# Side-chain swaps in a nanobody against a perlucin-like protein

The target was a perlucin-like protein from Sabethini mosquitoes, possibly a single domain of it. The site consisted mostly of surface loops, with a short stretch of strand.

Target sequence: MHFTVYLSSLLLLAITSFGQNGIPFNVGRFNKYVVINNRVNYFEAWRGCQYYGQQLASITTREENEILRELLDMPEHANHTYWIAGTDVGRKGSWIWITNNEPVVLFTNWGHVGPDMSQRQNCMTVGRFADDRTMWDDVECDQNMYFICERIPRKPIRYVS

Starting nanobody (VHH): QVQLVESGGGLVQAGGSLRLSCAASGFTLSDKDVYWYRQAPGKEREWVAAIRKDNGSTRYADSVKGRFTISRDNAKNTVYLQMNSLKPEDTAVYYCNVIDLKGNGDFTNYWGQGTQVTVSA

Here is the predicted structure of the unmutated complex.
């Protein structure tokens, strides 16, 4: 099982790597996430990812979190915080991923102090915590921060007619 | 210039108590989240406790819950870690950590030099 699981993981990495034609990024091994070094507020980051044909990053599984960790642990990304897609602006305490409109419930990775119930901290970041840079922190949405986009899987057009 | 100085460590028998202090100079701790970490020989640094800025709510690692209490004294610009019912596995260097967010998403990690806690059987 140990050896077989290792081989299966290597094959998955090779297959997903071919899906990102021609661009070796210093991002995770699946090229799912990319850092955008432009300091903007949360809503500008959300719109900014769309400008690149991408979307603000959501982190919904442990596997996705490990891809994010590889990205954040690169030295060029040290000492910065980054917007990701989580927000409770629509209803305080009810966090969603704005990119897929799903509740943040099954996978969570809040930092050591958890989300603040304060009325002003409604937007989610990563990168702040020394022991695990993938832990989430809630901050005021009007702060200007770098942000992380994710590649959008190709979708069939089914509501345009 | 920001400095964090831990003190209060020492040798204690199992079941005993110690109070660690983290005194800050160069900034005000009352508007900062403050964290305690520890590192045993040959192991990675692990989180122990946190106290939130402003309202002072606290959180603890499962291994210390019910035994350790983090608190704040704003007049002395100091955060404390009261450690009760100490066990040999609590033996470590204890570090105070503050993450100073600069308002543009950049931050600086401040660490103290650490204070040794040794719990004998």
């Amino acid at each position: 099982m140990h050896f077989t699981v290792y081989l299966s993981s290597l094959l998955l990495l090779a297959i997903t790597s071919f899906g990102q034609n021609g661009i070796p990024f210093n991002v995770g091994r699946f090229n799912k996430y990319v850092v955008i070094n432009n300091r903007v507020n949360y809503f500008e980051a959300w719109r900014g990812c769309q400008y690149y044909g991408q979307q603000l990053a959501s982190i919904t599984t442990r596997e996705e979190n490990e891809i994010l960790r590889e990205l954040l642990d690169m030295p060029e990304h040290a000492n910065h915080t980054y917007w990701i897609a989580g927000t409770d602006v629509g209803r305080k305490g009810s966090w969603i991923w704005i990119t897929n409109n799903e509740p943040v419930v099954l996978f969570t990775n809040w930092g050591h102090v958890g989300p603040d119930m304060s009325q002003r901290q409604n937007c989610m970041t990563v990168g702040r915590f020394a022991d695990d840079r993938t832990m989430w922190d809630d901050v005021e949405c009007d702060q200007n921060m770098y942000f992380i986009c994710e590649r959008i899987p190709r979708k069939p057009i089914r509501y345009v007619s | 210039q920001v400095q964090l100085v831990e003190s209060g460590g020492g040798l204690v028998q199992a079941g005993g108590s110690l109070r660690l202090s983290c005194a800050a100079s160069g900034f005000t701790l009352s508007d900062k989240d403050v964290y305690w970490y520890r590192q045993a020989p040959g192991k990675e640094r692990e989180w122990v406790a946190a106290i939130r800025k402003d309202n002072g709510s606290t959180r603890y690692a499962d291994s210390v819950k019910g035994r350790f209490t983090i608190s704040r004294d704003n007049a002395k610009n100091t955060v404390y870690l009261q450690m009760n019912s100490l066990k040999p596995e609590d033996t470590a260097v204890y570090y105070c950590n503050v993450i100073d967010l600069k308002g543009n998403g950049d931050f600086t990690n401040y660490w103290g030099q650490g204070t040794q806690v040794t719990v004998s059987a």

Numbering runs sequentially along each chain, without an antibody scheme. All structures were modelled, and the effects on binding are estimates that no experiment has tested. Each trial made swaps in the best binder so far, called the reference.

## Trial 1: Arg52Phe and Asn109Leu

In CDR2, Arg52 formed a salt bridge with target Asp116, hydrogen-bonded to the Gly114 backbone and lay against Val113. In CDR3, Asn109 only grazed target Ala130.

The pair was flagged for a possible loss of predicted affinity and dropped. The variant could not be placed reliably on the target. Losing arginine's charge and hydrogen bonding was a plausible cause, though Asn109Leu may have contributed.

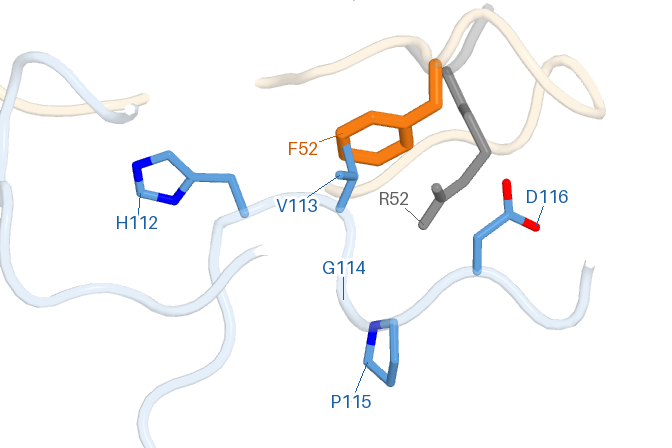
Arg52Phe overlaid on the earlier pose, with the old side chain gray, the new one orange and target His112 through Asp116 blue. Here and below, any dashes link polar atoms that lie close in one sampled model; the discussion ignores those that don't recur across predictions.

## Trial 2: Asp106Trp

Asp106 in CDR3 paired with the charge of target Arg39 and hydrogen-bonded to His80.

The prediction placed Asp106Trp below the reference, so aspartate stayed. No dependable binding orientation emerged, perhaps because a bulky, neutral indole could not replace a small carboxylate between those polar partners.

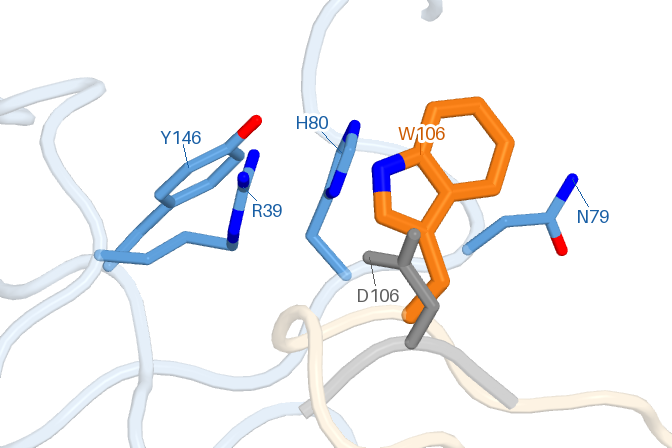
Asp106Trp with target Arg39, Asn79, His80 and Tyr146.

## Trial 3: Phe107Tyr

Phe107 in CDR3 nestled among target Asn79, His80, Thr81, Gly127 and Arg128, with a main-chain hydrogen bond to Asn79.

Computed against the reference, Phe107Tyr was essentially flat for binding and was not kept. Tyrosine preserved those contacts and added hydrogen bonds to target Arg133 and the Gly127 backbone. These may merely have repaid the cost of taking its hydroxyl out of water.

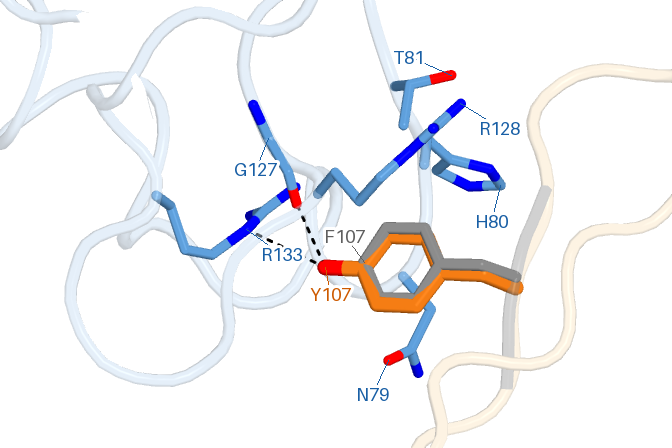
Phe107Tyr with target Asn79, His80, Thr81, Gly127, Arg128 and Arg133.

## Trial 4: Leu101Phe

Leu101 in CDR3 rested against target Arg128.

Tighter binding was computed for Leu101Phe, which became the reference. Phenylalanine met the same arginine. A flat ring may have suited the guanidinium group better than branched leucine in this pose, but the contacts alone did not explain the gain.

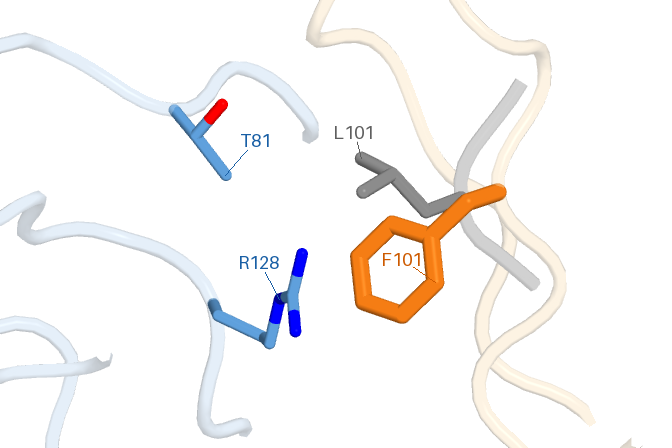
Leu101Phe with target Thr81 and Arg128.

## Trial 5: Arg59Gly and Phe107Gln

Arg59 in CDR2 now leaned on target Val113, while Phe107 still sat between the target's Asn79–Thr81 and Gly127–Arg128 segments.

The model indicated a stronger interface, and both swaps were carried forward. Gly59 scarcely reached Val113, and Gln107 touched and hydrogen-bonded to target Thr81.

Elsewhere, binder Tyr35 gained contact with target Arg128 as Phe101 lost it, and binder Gly105 lost its bonds to Thr81. Binder Lys53 reached target Gln121, and binder Asp33 came near target Asp137. The benefit may have come from this wider rearrangement, and neither swap could be credited alone.

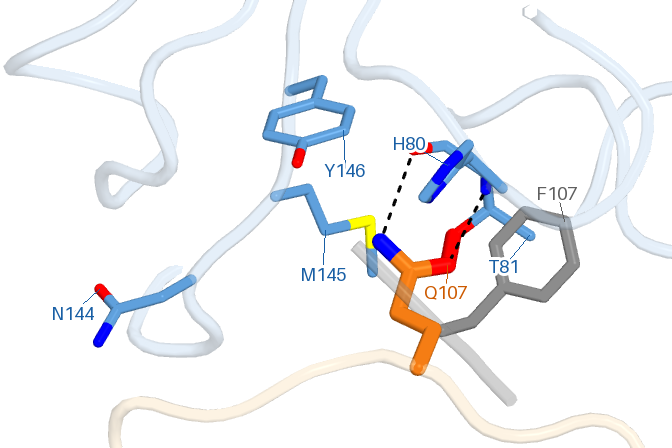
Phe107Gln with target His80, Thr81 and Asn144 through Tyr146, the old binder overlaid on the new pose.

## Trial 6: Asp54Val

Asp54 in CDR2 had no consistent contact with the target.

Asp54Val seemed to leave predicted affinity about where it was, and the reference stood. Valine reached target Ser118, but a hydrophobic group against a small polar residue presumably offered little.

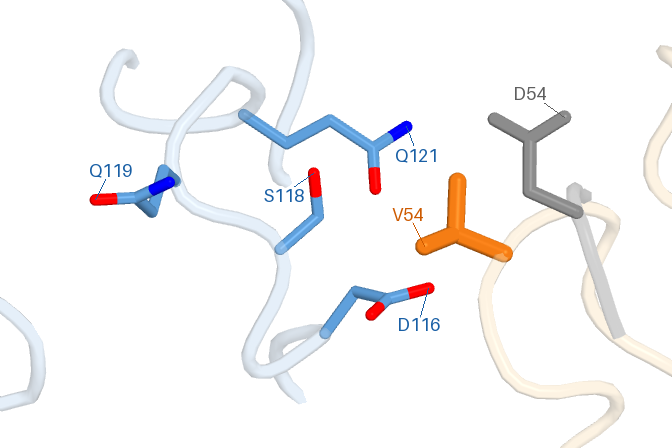
Asp54Val with target Asp116, Ser118, Gln119 and Gln121.

## Trial 7: Asp33Leu

Asp33 in CDR1 sat close to another negative charge, target Asp137.

The swap drew a flag for a large predicted loss of affinity and was discarded. The model found no convincing arrangement of the complex. Although leucine removed the like-charge pairing, it may have been poorly suited to such polar surroundings.

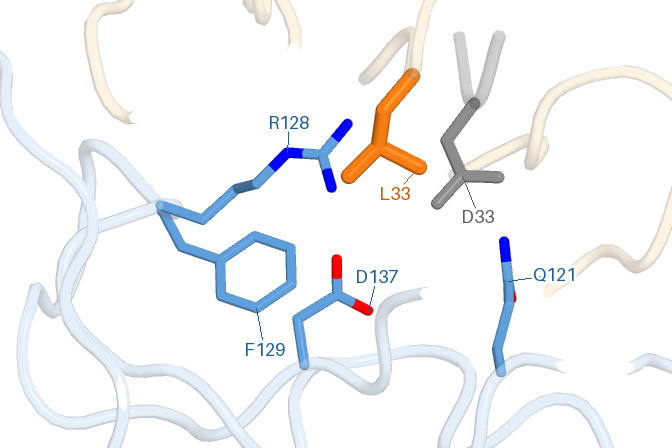
Asp33Leu with target Gln121, Arg128, Phe129 and Asp137.

## Trial 8: Asp54Asn

Binder Asp54, still without a steady partner on the target, was changed to its amide.

The calculation put Asp54Asn above the reference, and it was adopted. Asn54 hydrogen-bonded to target Gln119. Since valine had also removed the charge without benefit, the amide's hydrogen bonding was the likelier explanation.

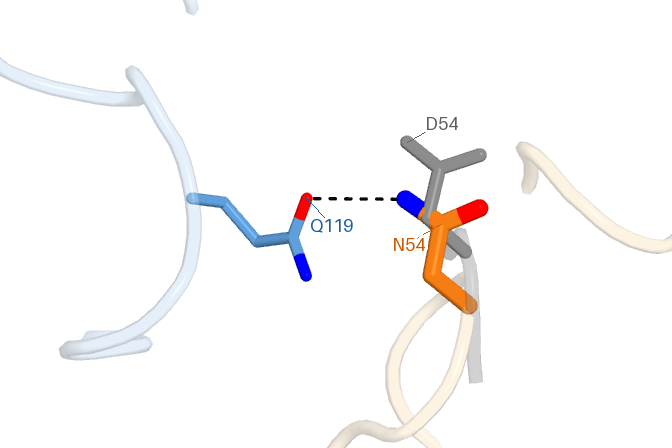
Asp54Asn with target Gln119.

## Trial 9: Asp33Leu

This swap came up again, now with Asn54 in the binder. Asp33 still lay near target Asp137.

Against the updated reference, the computed outcome was strongly negative for binding, and aspartate was retained. Again no reliable pose emerged, suggesting that the change in CDR2 had done nothing to accommodate leucine here.

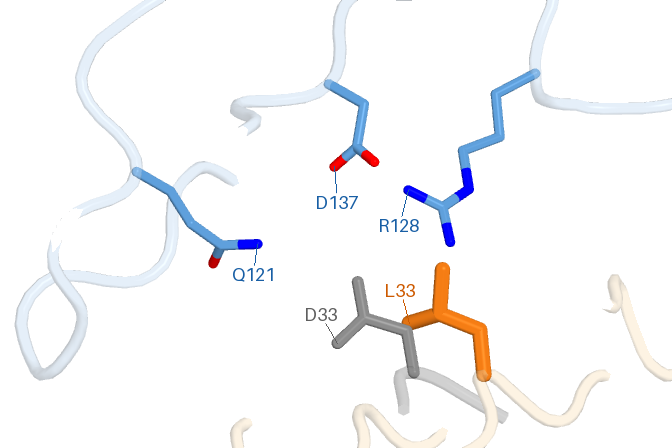
Asp33Leu with target Gln121, Arg128 and Asp137.

## Trial 10: Gly105Asn

Gly105 in CDR3 by now only brushed target Arg39 and Asn144.

Binding was computed to be tighter with Gly105Asn, so it joined the reference. Asn105 hydrogen-bonded to target Tyr146, probably giving a loosely engaged part of the loop a polar foothold.

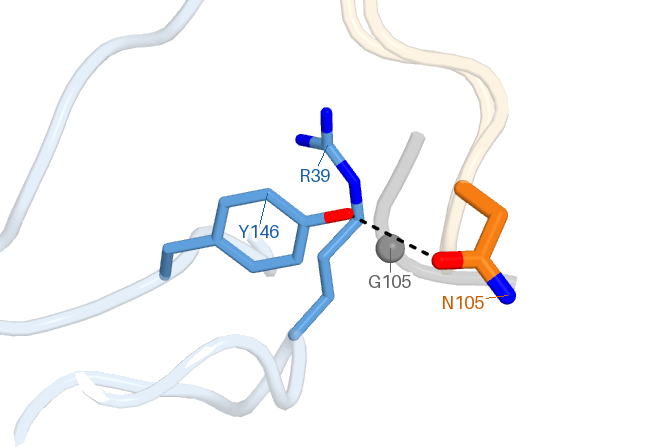
Gly105Asn with target Arg39 and Tyr146, the old binder overlaid on the new pose.

## Trial 11: Tyr35Phe and Phe101Gly

Tyr35 in CDR1 lay against target Arg128 and Phe129. Binder Phe101, having left Arg128, now rested on target Gln143 and Met145.

According to the model, the pair strengthened the interface, and both swaps were kept. Phe35 retained its neighbours and added target Val113. The Gly101 backbone hydrogen-bonded to target Arg39, Gln143 and the main chain of Asn144. Binder Lys102 also engaged target Asp142, and binder Asp33 bonded to target Gln121.

The ring at 101 had helped while it faced Arg128, but in this new setting its removal probably let the backbone approach the target. Phe35 may also have suited its partly hydrophobic neighbourhood, and the two contributions could not be separated.

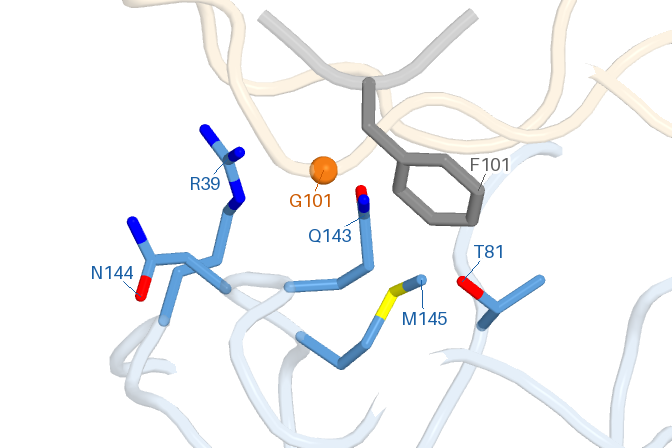
Phe101Gly with target Arg39, Thr81, Gln143, Asn144 and Met145.

## Trial 12: Asp100Asn and Gly101Gln

Asp100 in CDR3 made only glancing contact with target Arg39 and Gln143, whereas Gly101 held its backbone bonds to those residues and Asn144.

The prediction flagged a possible large drop in affinity, and neither swap was kept. Neither new residue held a steady target contact. Binder Lys102 lost target Asp142, and binder Asp33 lost target Gln121. A side chain at 101 probably disrupted the close backbone approach, though Asp100Asn could have shared the blame.

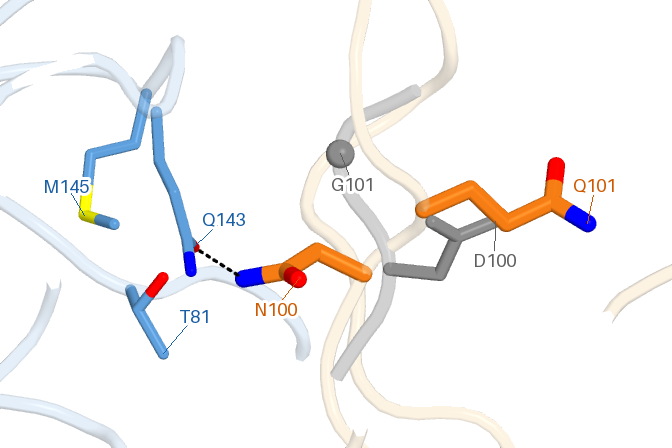
Gly101Gln and Asp100Asn with target Thr81, Gln143 and Met145, the old binder overlaid on the new pose.

## Trial 13: Asp33Glu

Binder Asp33 now hydrogen-bonded to target Gln121 and, through its backbone, to Arg128, while remaining near Asp137.

Modelling placed Asp33Glu far below the reference, which stood. Glutamate gained a salt bridge to Arg128 but lost the Gln121 bond and stayed near Asp137. Binder Asn97 lost its bond to Arg128, and Gly101 lost those to target Gln143 and Asn144. One extra methylene apparently disturbed a wider network. Together with the leucine results, this suggested a need for both short reach and polarity.

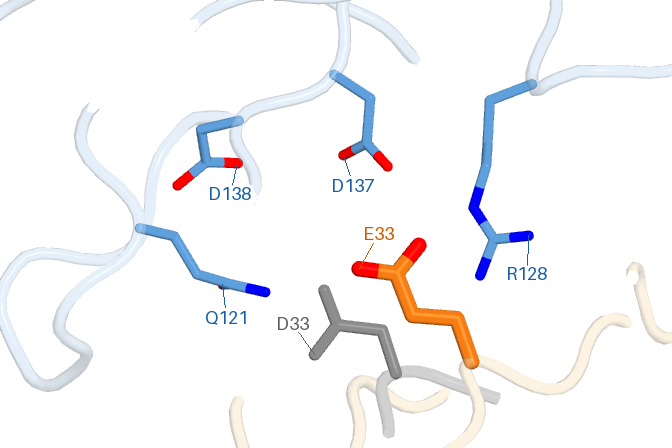
Asp33Glu with target Gln121, Arg128, Asp137 and Asp138.

## Trial 14: Gly56Tyr and Asn109Tyr

Gly56 in CDR2 skimmed target Asp116 and Gln119. Binder Asn109 now sat against target Asn79 and Thr81 and hydrogen-bonded to the Gly127 and Arg128 backbones.

The computed effect on binding was sharply negative relative to the reference, and the pair was dropped. Tyr56 only grazed Asp116. Tyr109 added packing with target His80 and Arg128 but lost the Gly127 bond. Binder Arg52 gained a bond to the target Val113 backbone, while binder Lys102 and Asp106 lost their holds on target Asp142 and Tyr146, respectively. Extra bulk may have displaced CDR3, but neither tyrosine was tried alone.

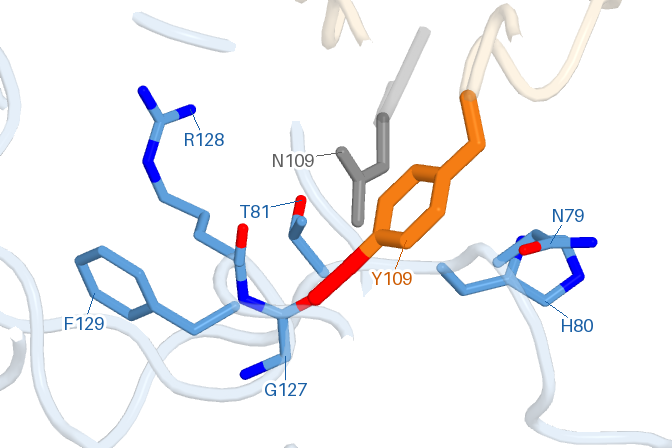
Asn109Tyr with target Asn79 through Thr81 and Gly127 through Phe129.

## Trial 15: Gly101Ser

Binder Gly101, bonded through its backbone to target Arg39, Gln143 and Asn144, was this time changed alone.

Much weaker binding was computed for Gly101Ser, so glycine stayed. The pose shifted, leaving serine in faint contact with Gln143. Binder Asp33 gained a salt bridge to target Arg128, but it and Lys53 lost target Gln121, and binder Asn97 lost Arg128. Even a small side chain seemed incompatible with the arrangement that glycine allowed, whether through crowding or restricted backbone angles.

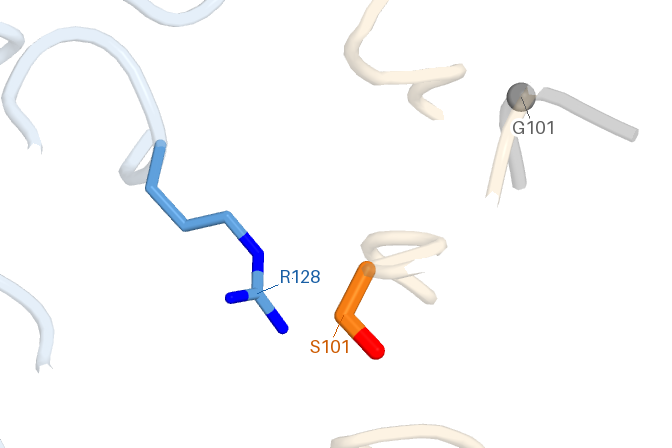
Gly101Ser with target Arg128, the old binder overlaid on the new pose.

## The resulting design: Tyr35Phe, Asp54Asn, Arg59Gly, Leu101Gly, Gly105Asn and Phe107Gln

The best design was the reference from trial 11. It was predicted to bind far better than the start, with a confidently modelled interface.

Final sequence: QVQLVESGGGLVQAGGSLRLSCAASGFTLSDKDVFWYRQAPGKEREWVAAIRKNNGSTGYADSVKGRFTISRDNAKNTVYLQMNSLKPEDTAVYYCNVIDGKGNNDQTNYWGQGTQVTVSA

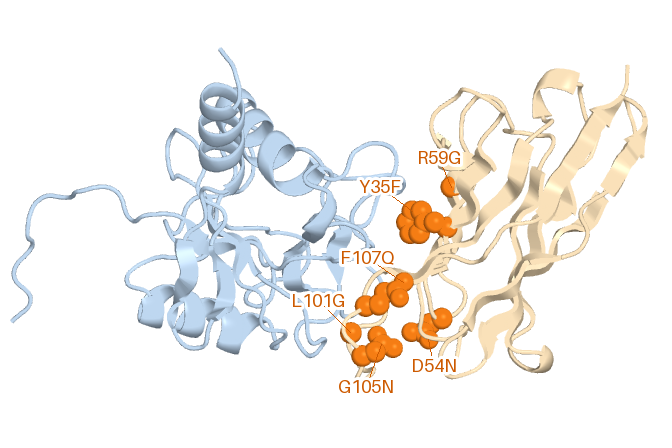
The final complex, with the target pale blue, the binder pale orange and side chains differing from the start as orange spheres.

## What this target wants from a binder

The predictions favored a CDR3 backbone lying close to target Arg39 and the Asp142–Tyr146 loop, with glycine at binder position 101 and Lys102 paired with target Asp142. They also favored short polar binder residues: Asp33 beside target Gln121 and Arg128, and Asn97 and Asn109 bonding around that same arginine. Asparagines at 54 and 105 each helped, although their initial hydrogen bonds did not persist in the final model. Gly59 and Gln107 were supported only as a pair.

Binder Arg52 supplied a positive charge to target Asp116, Asp137 and Asp138. Aromatic contacts came from binder Phe35 against target Val113, Arg128 and Phe129, and from the unvaried framework residues Tyr37, Trp47 and Trp111.

The predictions argued against leucine or glutamate at 33, tryptophan at 106, and restoring a side chain at 101 once its backbone was engaged. Paired swaps cast less certain doubt on aromatics at 52 and 56 and on leucine or tyrosine at 109. An added hydrogen bond or salt bridge was not sufficient in itself, especially when the surrounding network suffered.